A leucine in a loop of the target lies against the third helix of the starting binder, flanked by an asparagine and a serine. The target is a GreA/GreB C-terminal domain-containing transcription elongation factor from Bacteroidota, and the binder is a helical protein of 76 residues. All complexes described here are modelled, and all binding outcomes are predicted from them rather than measured.

Target: MITETQLILCKSDFELLKRHVQNIRHAATVEGRTAARLAAELEQSNIVEDAQEMPADVIRLYSRVTIDFTEKGQTLHIQLVPPSQANLSQNRISILTPLGMALIGYRQGQTISWEMPAGKKTVYIKEVGNEGV

Starting binder: NNDEEFQKQMKEVEKLRKEFERLAKELIEKMKAKGKSTEEVEKAEDEVDLLRMAMGPSVRIAKEAIKILKKLLKKQ

Predicted structure:
């Protein structure tokens, strides 16, 4: 069983994601397919009511995240942001993209795998920074 | 209204995605034709996959991704 991991989400992130996946999960796009998977994960998520009690190593909106693509040794540094603040050249990635939706609610030390056109990719969450929320 | 605007935006995003995929294919084919190593081609394919996963349903970001691909093509 590959993905029995329970997501940990603060309430505000959960509500934002729930509305978005409801709107697009049936679309025949990469976003729609990713949203459908996230919708299933949201049903079993651990919702933290008080955002200040969120574990410091859990990915949420505005998290700075370091991920390793384990097959190639590549490291990527990104920040998850609202769609309006996205900027690819600054590695500011919208939480509503396939990459953002795949990462949110996971925590440092976890490994996520999903299918990409170049084959199955495995990403290790090396570091999560949650400054100033 | 908002539903019509959303559907119009999604149609434009899909058009830009098709352009992105065309450019991505052209990049990889050009690299192979120039004799780039298997490792170099795989690295480019990984970068393309990352851009694909980061685009989302945004016209602005899809155009940004295309601009990045066009720059990579000019360097080949």

The binder's third helix meets target A86 and L88, its second covers nonpolar target residues including L76, I93 and L99, and its first pairs R17 with target E31. Each design mutates the template, meaning the best binder so far.

## Design 1: R60K

R60K appears inconsequential for predicted binding. Lysine keeps the hydrogen bond from the third helix to the backbone of target A86, suggesting that either donor serves. Binder E64 loses its bond to the target S89 backbone at no evident cost. The template is unchanged.

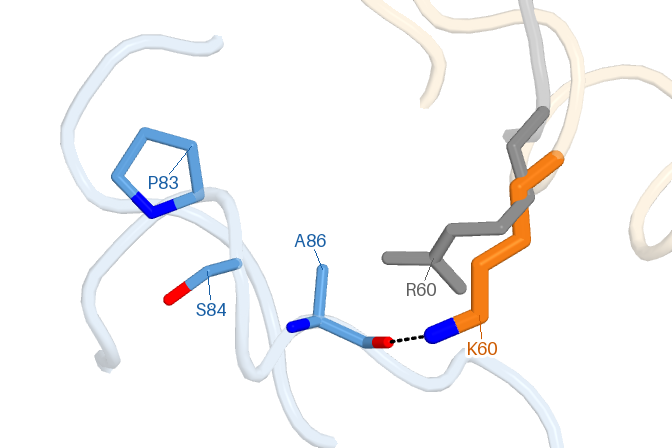
R60K beside target P83, S84 and A86, with the old side chain gray, the new one orange and target residues blue. These views use one predicted model apiece and draw its polar contacts as dashes; only those that persist from model to model count as bonds in the text.

## Design 2: K43W

The binder with K43W should bind the target about as avidly as the template. This second-helix lysine has no steady partner, and tryptophan only grazes target Q74, probably burying little surface. Lysine stays.

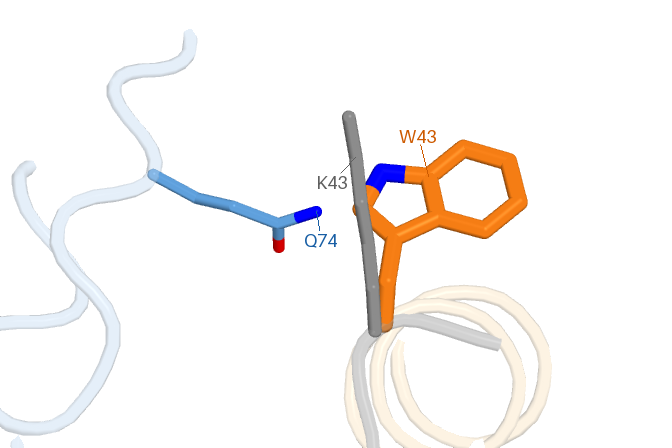
K43W with target Q74.

## Design 3: R17K and I61Y

Following R17K and I61Y, the complex is predicted to be far less stable. In the template, R17 forms a salt bridge with target E31, and I61 rests against target A86 and L88. The mutant cannot be placed reliably on the target, so contacts cannot apportion the blame. Both mutations are dropped.

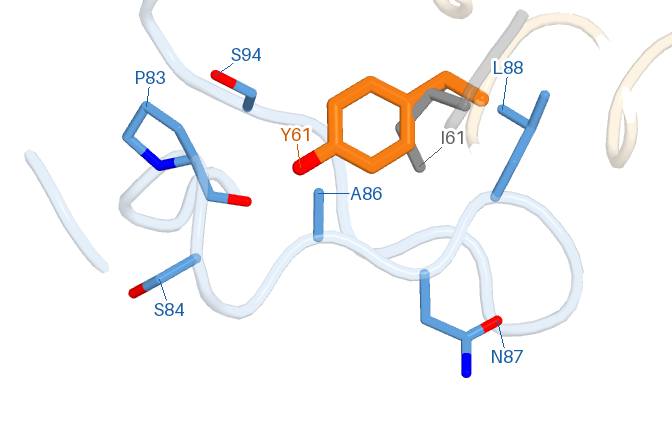
I61Y with target P83, A86, L88 and S94.

## Design 4: E64Q

The predicted binding verdict on E64Q is an improvement. Glutamate in the third helix touches target L88 and hydrogen-bonds to the backbone of L88 and S89. Glutamine keeps both interactions with L88 and bonds to target N87. An amide can donate as well as accept hydrogen bonds, which plausibly suits this loop. This design becomes the template.

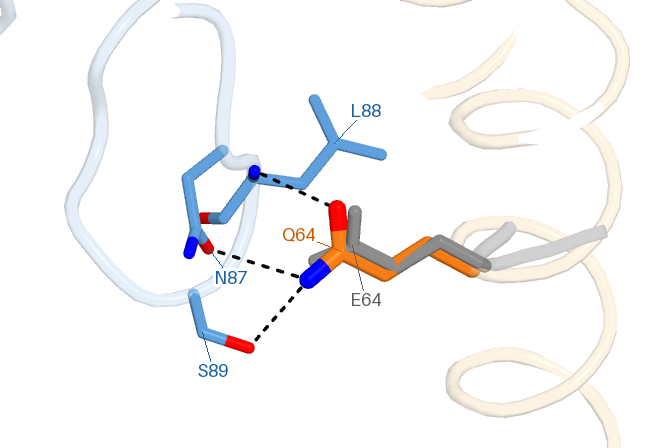
E64Q with target N87, L88 and S89.

## Design 5: A54S and A62H

Introducing A54S and A62H raises the binder's predicted affinity. Serine lies against target I93 as alanine did, and position 62 has no steady contact before or after. The second helix exchanges partners: binder M53 gains target F69 and K121 and R52 gains M116, while D46 loses its salt bridge to K121, D49 loses M116 and L50 loses F69. These shifts do not clearly explain the gain or single out either mutation. Both are carried forward.

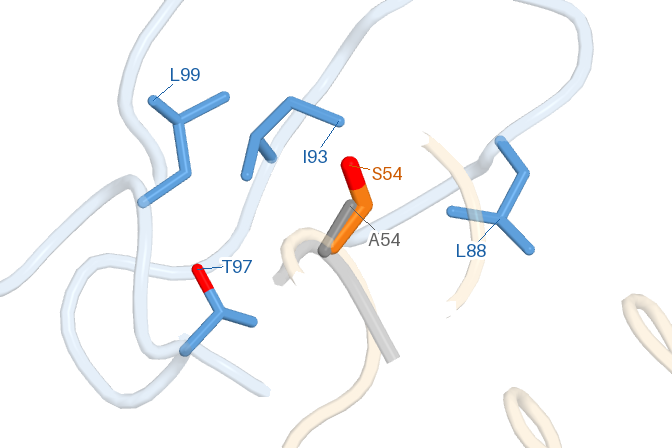
A54S with target L88, I93, T97 and L99.

## Design 6: P57E and K71E

P57E and K71E together appear neutral for predicted binding. Loop position 57 trades a glancing contact with target L96 for one with I24, and position 71 has no steady partner either way. Neither mutation is kept.

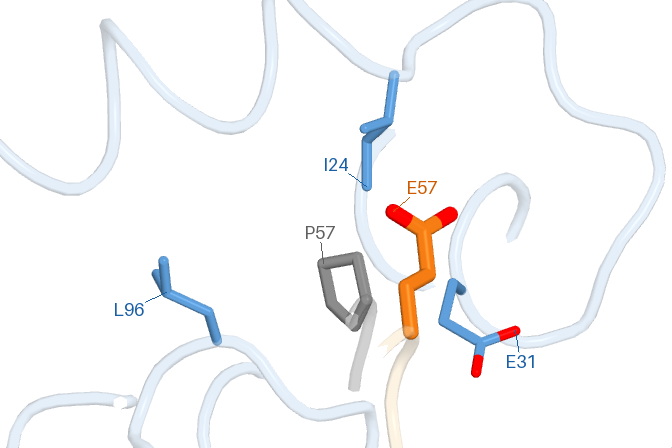
P57E with target I24, E31 and L96.

## Design 7: D3S

With D3S, the binder should hold the target about as well as the template does. Neither residue, early in the first helix, makes steady contact with the target. The template stands.

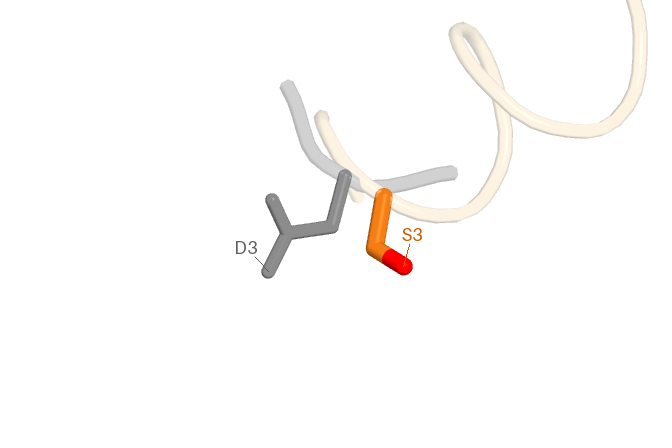
D3S, with no target residue near enough to draw.

## Design 8: I61M and Q64E

After I61M and Q64E, the modelled complex is less stable. Methionine preserves the contacts with target A86 and L88. Glutamate, however, keeps only the bond to the L88 backbone, giving up the bonds to target N87 and S89 that Q64 makes in the current template, and binder I68 loses L88. Design 4 makes the reversion the likelier cause, though methionine may contribute. Both are rejected.

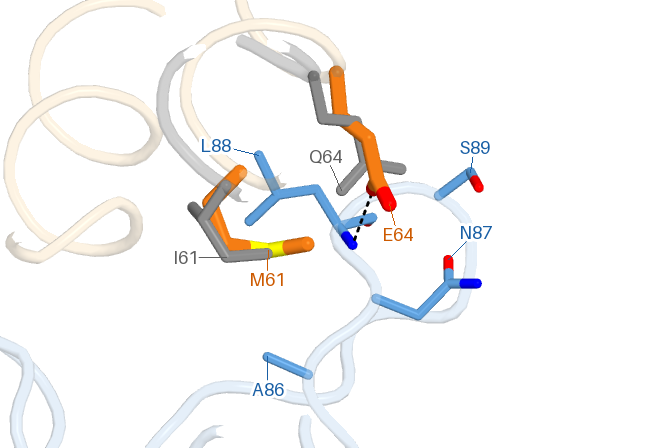
Q64E and I61M with target A86, N87, L88 and S89.

## Design 9: D46Q, L50V and Q64L

For D46Q, L50V and Q64L, the computed verdict is weaker binding. Position 46 exchanges a salt bridge with target K72 for contact with Q74, while valine retains target L76 and adds F69. Leucine at 64 still touches target L88, but its side chain cannot hydrogen-bond to the loop. The polar losses probably outweigh the added packing, and the template stays.

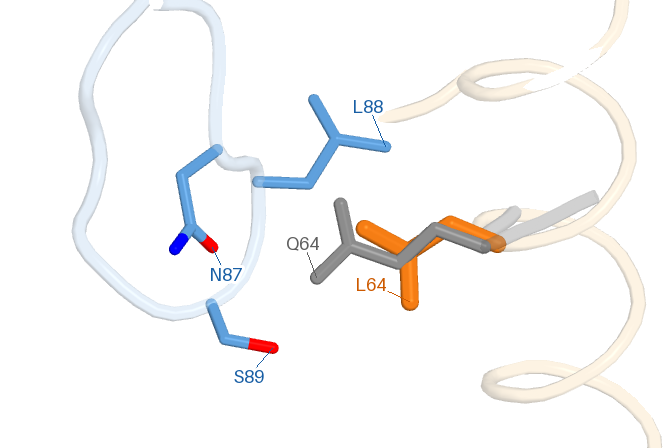
Q64L with target N87, L88 and S89.

## Design 10: F6Y, L50F and P57E

Introducing F6Y, L50F and P57E increases predicted affinity. Where L50 reaches only target L76, phenylalanine spans L76, I78, I93 and L99. Binder D46 also gains a hydrogen bond to target T70 and a salt bridge to K121. Y6 and E57 merely brush target I24, and P57E belonged to a neutral pair in design 6. Fuller coverage of the hydrophobic patch is thus the likeliest explanation, although L50F is not tested alone. All three enter the template.

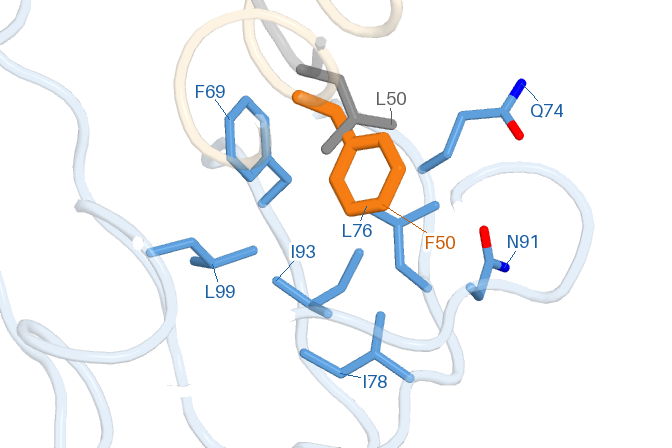
L50F with target F69, L76, I78, I93 and L99.

## Design 11: F50H, E57D and A65S

F50H, E57D and A65S appear detrimental to predicted binding. The smaller, more polar histidine keeps target L76 but loses I78, I93 and L99. D57 sits near the like charge of target E31, while position 65 still just skims target L88. Lost burial and repulsion may both contribute, and the mutations are discarded.

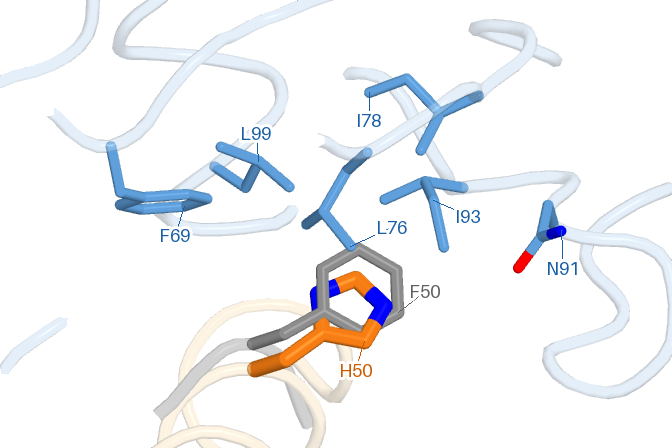
F50H with target L76, I78, I93 and L99.

## Design 12: D46E and S54I

The binder with D46E and S54I should bind far less avidly than the template. The longer acid loses the bonds to target T70 and K121. Isoleucine adds target L88 to the I93 contact, but binder F50 comes away from I78 and I93, so extra bulk at 54 may pry the helix off the patch. The two effects cannot be separated, and neither mutation is retained.

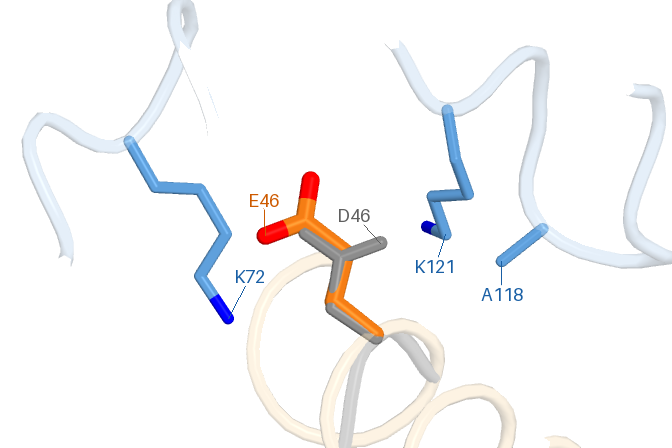
D46E with target K72, A118 and K121, the old binder laid onto the new pose.

## Design 13: E45K

Following E45K, the predicted complex is about equally stable. Although it neighbours D46 in the second helix, position 45 has no steady target contact with either charge. Glutamate remains.

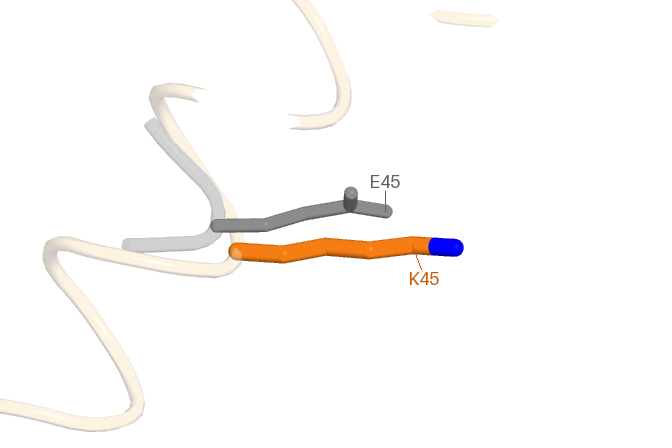
E45K, with no target residue within drawing range.

## Design 14: R17E, D49S and Q64K

The predicted verdict on R17E, D49S and Q64K is worsened binding. E17 replaces the salt bridge to target E31 with a like-charge approach. S49 keeps target F69 but loses the bridge to K121, and K64 touches target L88 without hydrogen-bonding to the loop. Any of these polar losses could matter. The template stands.

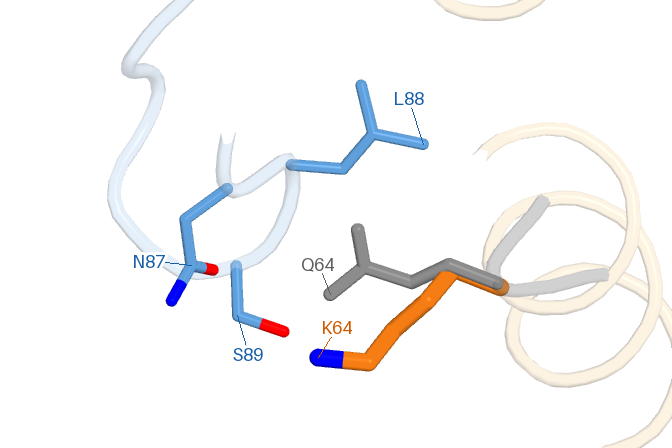
Q64K with target N87, L88 and S89.

## Design 15: N1S and E45K

Introducing N1S and E45K leaves predicted affinity about the same. Neither the amino terminus nor position 45 engages the target steadily, and a new contact between binder D49 and target M116 brings no clear benefit. Neither mutation is adopted.

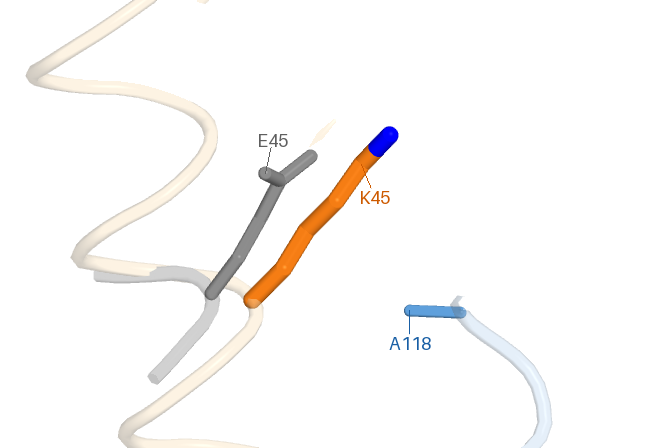
E45K with target A118.

## Design 16: K36R

K36R appears to make little difference to predicted binding. The mutation conserves charge in a binder loop that has no steady target contact at this position. Lysine is retained.

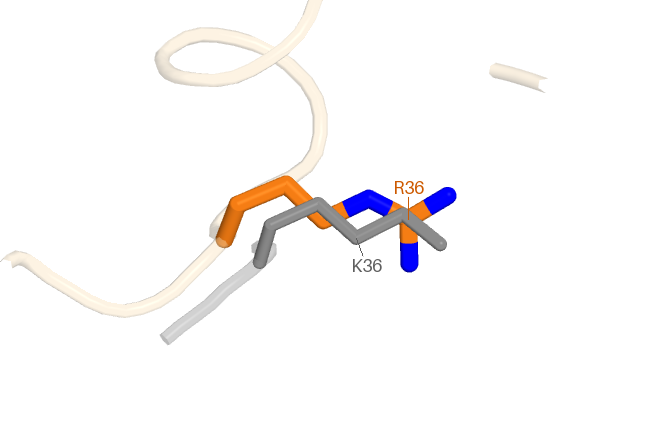
K36R, with no target residue close enough to show.

## Design 17: K43Y, G56Q and E57I

With K43Y, G56Q and E57I, the binder is expected to bind much less avidly. Tyrosine settles against target Q74, and I57 loses the light contact with I24. Loop residue G56 only skirts target E31, T97 and P98, whereas glutamine hydrogen-bonds to target S94 and the P83 backbone. These added contacts do not explain the loss; perhaps the turn needs glycine's flexibility or small size. All three are rejected.

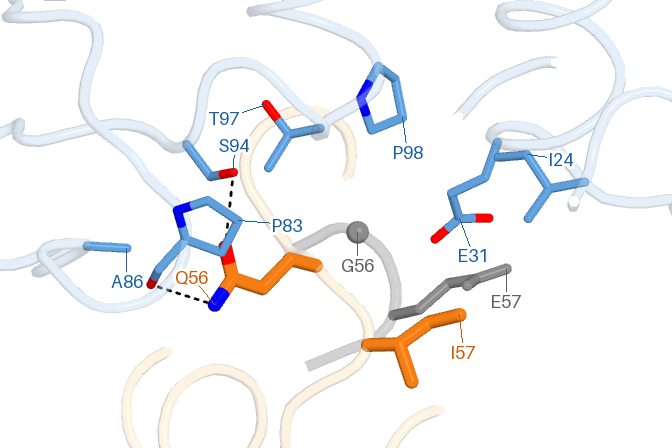
G56Q and E57I with target I24, E31, P83, S94, T97 and P98.

## Design 18: I61Y

Following I61Y alone, the modelled complex is far less stable. Tyrosine leaves target L88, touches P83, A86, S94 and T97, and bonds to the P83 backbone. Meanwhile, binder D46 loses its bonds to target T70 and K121, and binder E57 approaches the like-charged target E31. The ring seems to shift the whole binder, and may also account for design 3. Isoleucine stays.

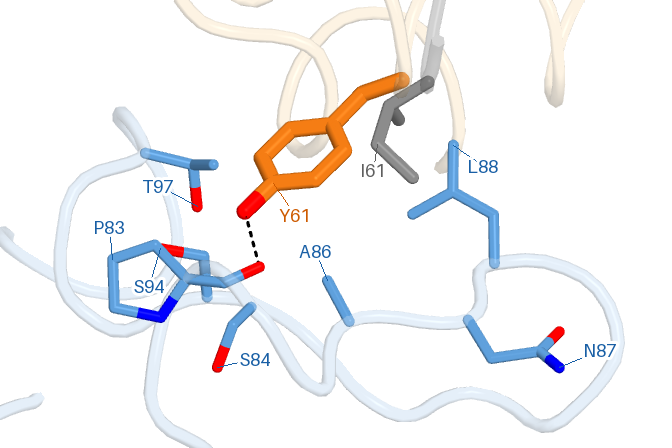
I61Y with target P83, A86, L88, S94 and T97.

## Design 19: F50L and Q64K

For F50L and Q64K, the predicted verdict is poorer binding. Leucine retreats to target L76 alone, and lysine again touches target L88 without bonding to the loop. Binder D46 trades target T70 and K121 for K72. Both mutations plausibly contribute, and neither is kept.

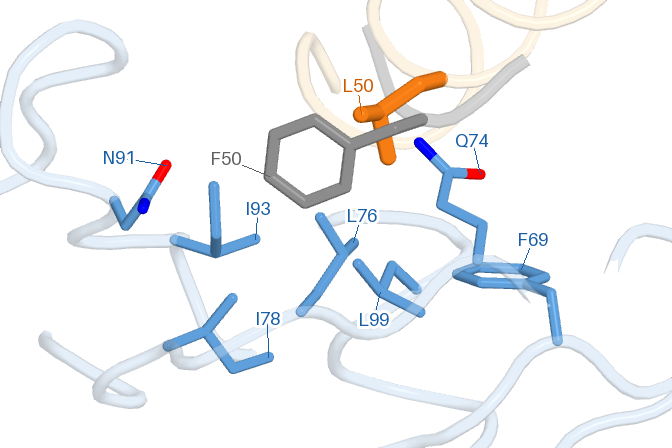
F50L with target L76, I78, I93 and L99.

## What the target wants

Design 10 is the best overall, carrying F6Y, L50F, A54S, P57E, A62H and E64Q. It is predicted to bind far better than the starting binder, with a confidently modelled interface.

Final binder: NNDEEYQKQMKEVEKLRKEFERLAKELIEKMKAKGKSTEEVEKAEDEVDFLRMSMGESVRIHKQAIKILKKLLKKQ

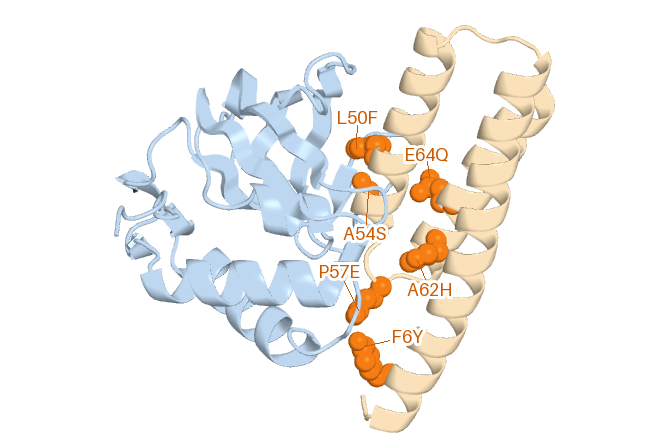
The final complex, with the target pale blue, the binder pale orange and side chains that differ from the start as orange spheres.

The predictions favor a large hydrophobic ring at binder position 50, covering target L76, I78, I93 and L99, and a small residue at 54 against I93. Binder M53, never mutated, touches target L99 and M116 and pairs its backbone with that of L99. Around target L88, they favor aliphatic residues at 61 and 68 and glutamine at 64, which bonds to the N87–S89 loop; lysine or arginine at 60 serves the A86 backbone. The favored charges are complementary: binder R17 opposite target E31, and D46 and D49 opposite K121.

The clearest thing to avoid is tyrosine at 61, where new contacts accompany a large predicted loss. Evidence from combined mutations also argues against bulk at 54 or 56, smaller residues at 50, an acid at 17, and leucine or lysine at 64. The mutations tried at peripheral binder positions 1, 3, 36, 45 and 71 leave predicted binding essentially unchanged.